The target is a DUF1896 family protein from Bacteroidales.

Target sequence: MQHTNLNMKIKNLPPYPSLDRYILCLLNYMEEHKFPKTPDYSEVDQQADRAIDAFCEARLNGKSVCAASETATQILFENIGESEYEVVEKILTENFSFTVDLTEDEWVDYWVNRILEDVPDLFDGCEFLSYGISAADIDIMNDEIIGRITNYFETLGFNGIQ

Starting minibinder sequence: MDLKELQKRIKEIIEEVLEELGASLEEAREEAARRVFEELREMGFSDSEADELASPAYYILEKRAERQ

All structures and binding effects described here were predicted by computation, and none was measured.

## Variant 1: position 52

With p.Glu52Asn in its third helix, the binder ranked better than the starting design. Glu52 had formed a salt bridge with target Arg114, whereas Asn52 hydrogen-bonded to that arginine through both side chain and backbone. The shorter, neutral amide may have fitted this spot more closely. This variant became the parent, the design to which further changes were made.

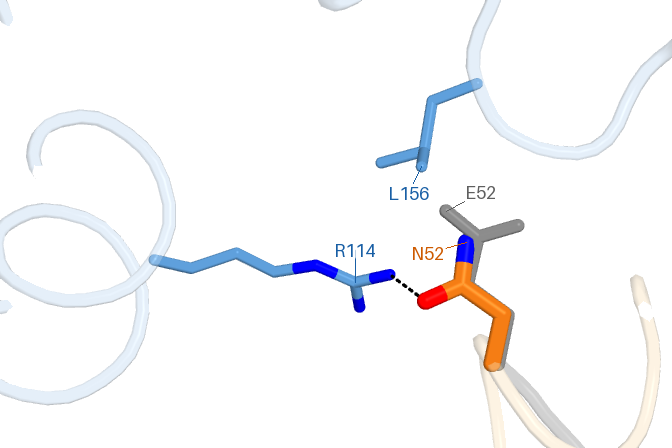
The p.Glu52Asn change beside target Arg114 and Leu156, with the old side chain gray, the new one orange and target residues blue. The close-ups each come from a single predicted structure, whose polar contacts are dashed; the text goes by what most predictions agree on, which may be fewer bonds.

## Variant 2: positions 11 and 49

Predicted binding was far weaker with p.Lys11Leu and p.Glu49Trp, and the parent was kept. Lys11 had paired with target Glu104 and rested against Trp107; leucine did neither. Trp49 reached target Leu156, but several hydrogen bonds disappeared elsewhere. Either the lost charge or the added bulk could have been responsible.

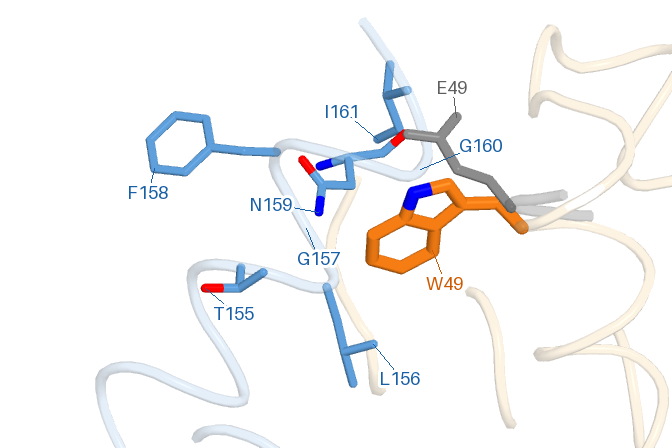
The p.Glu49Trp change near target Leu156, Phe158, Asn159 and Ile161.

## Variant 3: position 44

The change p.Gly44Thr left predicted affinity about the same and was not retained. Neither residue at this binder loop position made lasting contact with the target, which probably explained the tolerance.

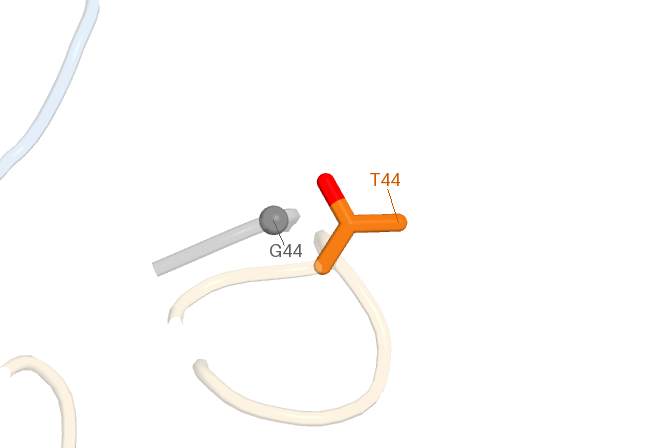
The p.Gly44Thr change, with no target residue close enough to be drawn.

## Variant 4: positions 45 and 64

Combining p.Phe45Tyr with p.Arg64Ile was expected to hurt binding, so both were dropped. Tyr45 lay against target Phe158 and Ile161, which Phe45 had not engaged. Ile64, however, could not replace the arginine's salt bridge with target Glu106. That loss may have outweighed the new packing, though neither change was tested alone.

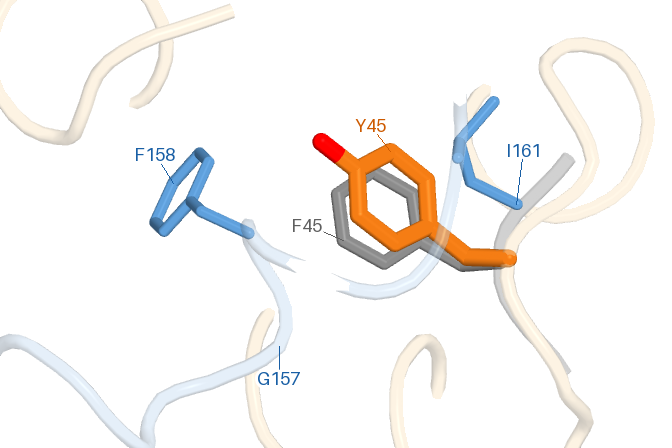
The p.Phe45Tyr change near target Gly157, Phe158 and Ile161.

## Variant 5: positions 64 and 67

The variant carrying p.Arg64His and p.Arg67Met ranked worse and was set aside. The salt bridge from binder Arg64 to target Glu106 vanished, as did the faint contact of Arg67. The binder shifted, gaining salt bridges elsewhere but losing the one from its Lys11 to target Glu104. Positive charge near Glu106 may have helped hold it in position.

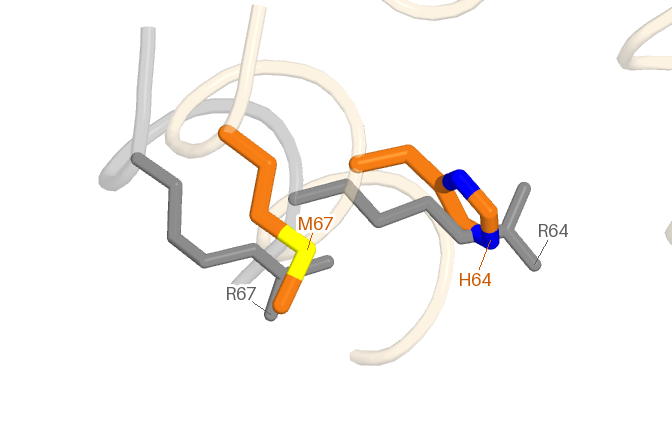
The p.Arg64His and p.Arg67Met changes, with the old binder laid onto the new pose and no target residue close enough to be drawn.

## Variant 6: position 67

On its own, p.Arg67His made no appreciable difference to predicted binding, and the parent stood. Arg67 had only grazed target Glu106, so little was lost when histidine made no stable contact. This hinted that position 64 had mattered more in the preceding variant.

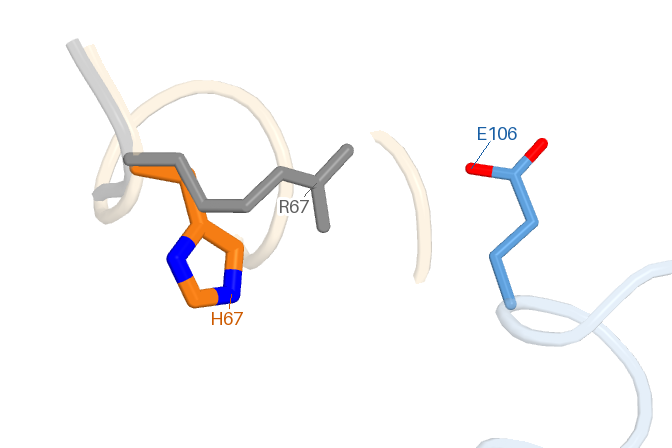
The p.Arg67His change near target Glu106.

## Variant 7: position 59

Predicted affinity fell sharply with p.Tyr59Phe, which was rejected. The tyrosine had hydrogen-bonded to target Asp109 and Asn113 while lying against Asp109 and Tyr110. Phenylalanine, lacking the hydroxyl, merely brushed target Glu106 as the binder moved. In this parent, the hydroxyl appeared to anchor the third helix.

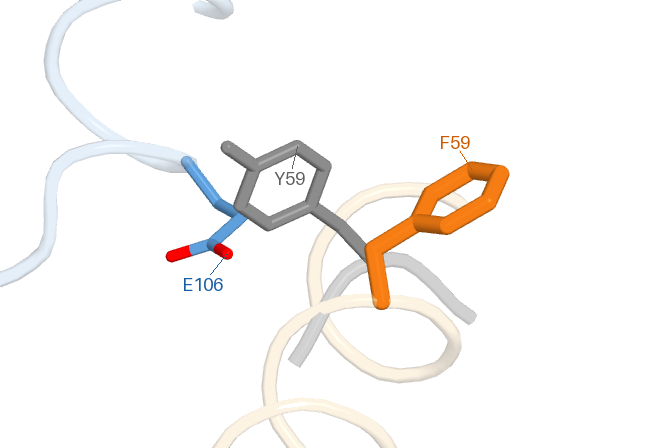
The p.Tyr59Phe change near target Glu106, with the old binder laid onto the new pose.

## Variant 8: positions 1 and 7

With p.Met1Arg and p.Gln7Asn, the binder ranked far worse and was discarded. No reliable bound arrangement emerged. Met1 had made no lasting contact, but Gln7 had hydrogen-bonded to target Trp111 and the Asp101 backbone while touching Trp107. Asparagine, one methylene shorter, may have been unable to span these partners, although a contribution from Arg1 could not be excluded.

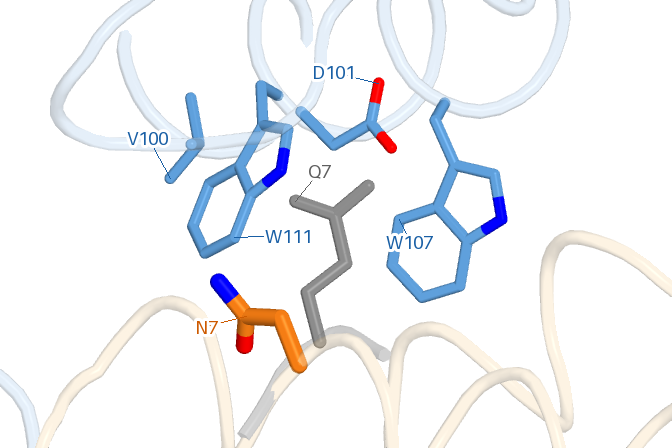
The p.Gln7Asn change near target Val100, Asp101, Trp107 and Trp111, with the variant laid onto the parent's pose.

## Variant 9: position 60

The p.Ile60His variant was predicted to bind far worse and went no further. Ile60 had nestled against target Glu106 and Trp107. Histidine exchanged that packing for a hydrogen bond to Trp107, and binder Lys11 also lost contact with the tryptophan. A polar ring seemed a poor substitute for an aliphatic side chain here.

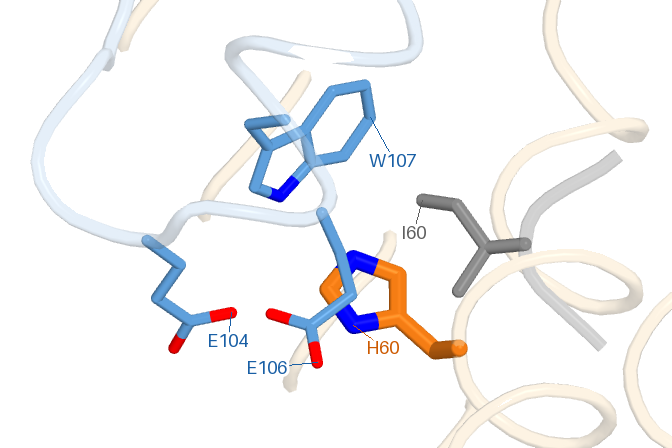
The p.Ile60His change near target Glu104, Glu106 and Trp107.

## Variant 10: positions 1 and 10

Predicted binding was stronger with p.Met1Phe and p.Ile10Val, and this variant became the new parent. Phe1 lightly touched target Phe158, Ile161 and Gln162, while Val10 preserved the isoleucine's contact with Trp107. Binder Leu3 and Leu6 gained packing against target Phe158, although Leu3 and Leu53 left target Leu156. Better coverage of Phe158 may have helped, but neither change could be credited separately.

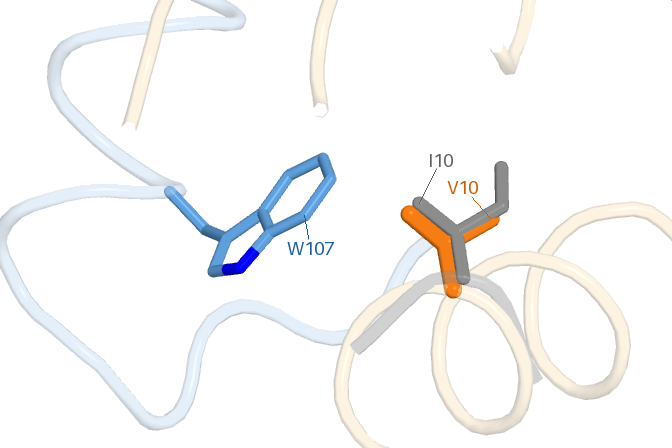
The p.Ile10Val change beside target Trp107.

## Variant 11: position 3

Introducing p.Leu3Met lowered predicted affinity greatly, so leucine was kept. Leu3 had sat among target Val100, Phe153 and Phe158; methionine reached Trp111 in place of Phe153. Binder Leu40 and Glu49 also lost interactions with target Phe158. This hydrophobic site apparently suited branched leucine better than a longer, flexible chain.

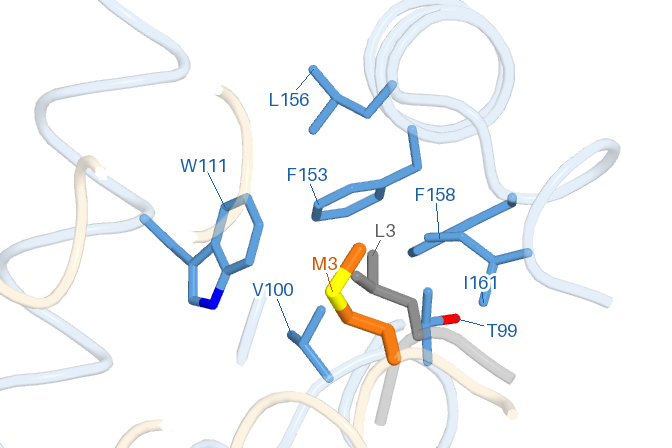
The p.Leu3Met change among target Val100, Trp111, Phe153 and Phe158.

## Variant 12: positions 3 and 52

Together, p.Leu3Met and p.Asn52Leu ranked far worse, and neither was adopted. Met3 again missed target Phe153. Leu52 kept the packing against target Leu156 and Phe158 and gained a backbone hydrogen bond to Tyr110, but lost the asparagine's bonds to Arg114 and the Leu156 backbone. Because Met3 alone had been so costly, the effect of Leu52 remained uncertain.

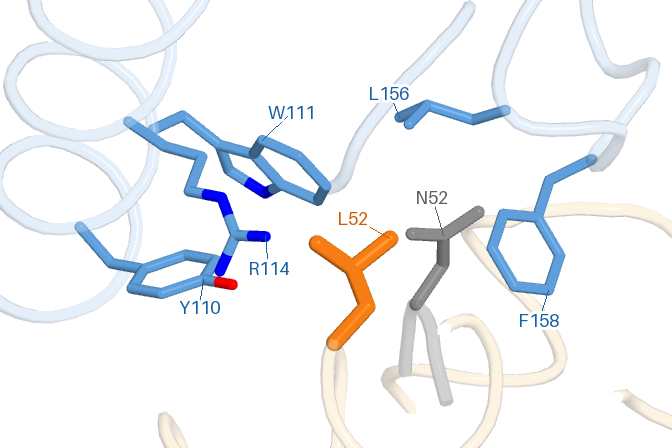
The p.Asn52Leu change near target Tyr110, Arg114, Leu156 and Phe158.

## Variant 13: position 55

Predicted binding was essentially unchanged by p.Ser55Asp, and serine stayed. Ser55 had only skimmed target Tyr110 and Arg114, whereas aspartate lay against Tyr110 and hydrogen-bonded to it. Binder Tyr59 also formed bonds to target Asp109 and Asn113 that this parent lacked. The contacts did not explain why these additions brought no gain.

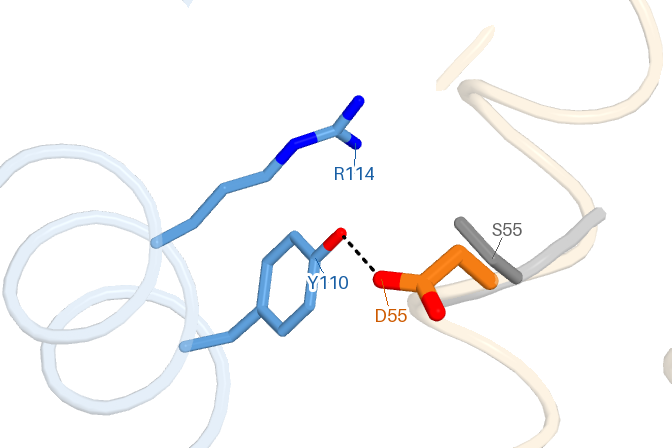
The p.Ser55Asp change near target Tyr110 and Arg114.

## Variant 14: positions 49 and 55

The pair p.Glu49Gln and p.Ser55Asp ranked level with the parent, which remained in place. Asp55 again bonded to target Tyr110. Gln49 stayed against target Phe158 and hydrogen-bonded to the Gly157 backbone, where Glu49 had used that of Phe158. Since Asp55 alone had been neutral, the charge at position 49 seemed dispensable.

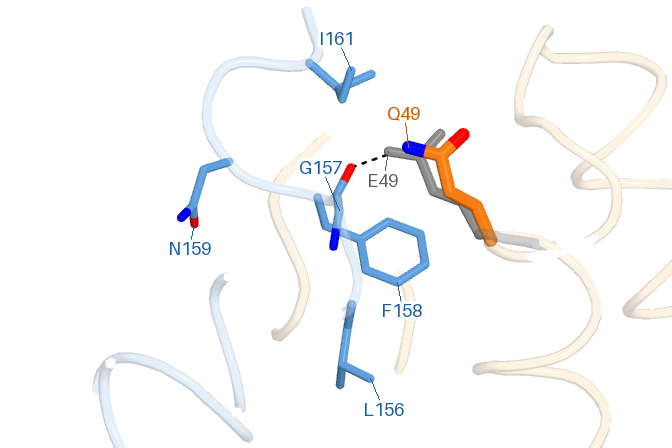
The p.Glu49Gln change beside target Gly157 and Phe158.

## Variant 15: positions 49 and 59

The changes p.Glu49Gly and p.Tyr59Val were expected to hurt and were not carried forward. Gly49 gave up the glutamate's grip on target Gly157 and Phe158, while Val59 still touched target Tyr110. The binder shifted, and its Leu3 and Leu6 left target Phe158. Smaller side chains may have loosened the fit, and glycine can destabilize a helix, but the individual effects were unresolved.

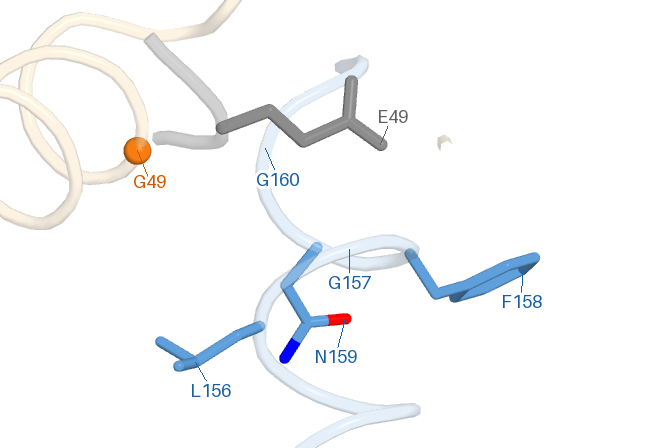
The p.Glu49Gly change near target Gly157, Phe158 and Gly160.

## Variant 16: position 60

With p.Ile60Val, predicted affinity fell, and isoleucine was retained. Valine touched the same target residues, Glu106 and Trp107, but binder Arg64 lost its salt bridge to Glu106 and binder Glu49 its bond to the Phe158 backbone. Taken with the histidine variant, this suggested that both size and nonpolar character mattered.

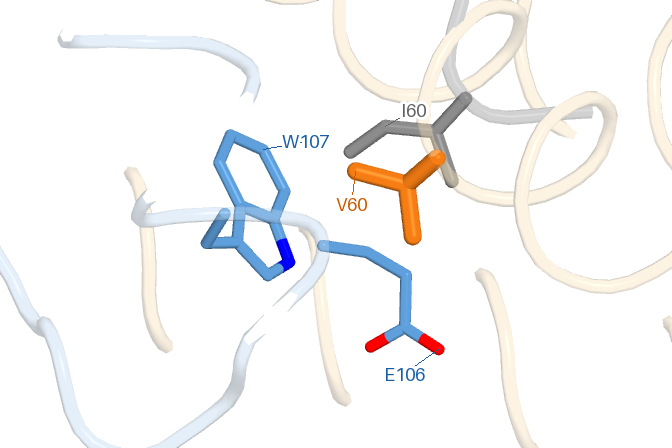
The p.Ile60Val change beside target Glu106 and Trp107.

## Variant 17: position 59

Applied to the newer parent, p.Tyr59Phe ranked about the same and was not adopted. Both rings rested on target Tyr110, and a lost salt bridge from binder Arg67 to target Glu106 carried no evident cost. Here the tyrosine had no hydrogen bonds to the target to lose, which probably explained the contrast with variant 7.

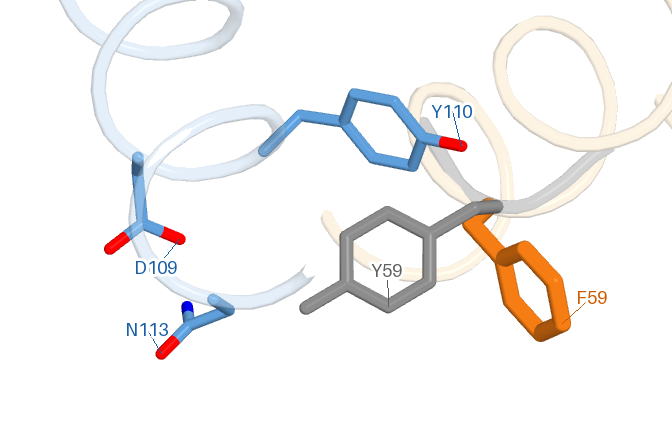
The p.Tyr59Phe change near target Asp109, Tyr110 and Asn113.

## The resulting design

The best design was variant 10, carrying p.Met1Phe, p.Ile10Val and p.Glu52Asn. It ranked far better than the starting binder, and its interface was predicted with confidence.

Final sequence: FDLKELQKRVKEIIEEVLEELGASLEEAREEAARRVFEELREMGFSDSEADNLASPAYYILEKRAERQ

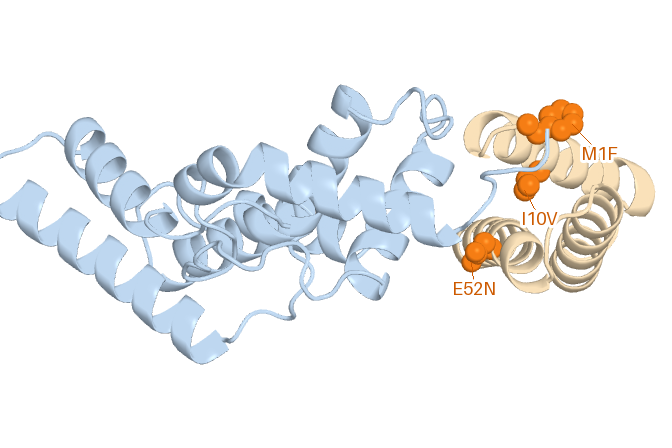
The whole final complex, with the target pale blue, the binder pale orange and the side chains that differ from the start as orange spheres.

## What the target favored

The predictions favored nonpolar cover for two target patches. Binder Leu3 occupied the site formed by Val100, Phe153 and Phe158, with binder Leu6, Leu40, Phe45 and Leu53 also surrounding Phe158. Binder Val10, Pro56 and Ile60 covered target Trp107. Shape mattered: methionine at position 3 and valine or histidine at position 60 were disfavored.

Among polar binder residues, the predictions favored Asn52 over glutamate beside target Arg114, and accepted glutamate or glutamine at position 49 against the loop around target Phe158. They also supported keeping Gln7 for target Asp101 and Trp111, Lys11 for Glu104 and Arg64 for Glu106, although these were only replaced alongside other changes. Tyrosine was the safer choice at binder position 59, where phenylalanine was tolerated in only one parent. Positions 44, 55 and 67 allowed substitution without predicted gain, and new contacts were generally not worth giving up established ones.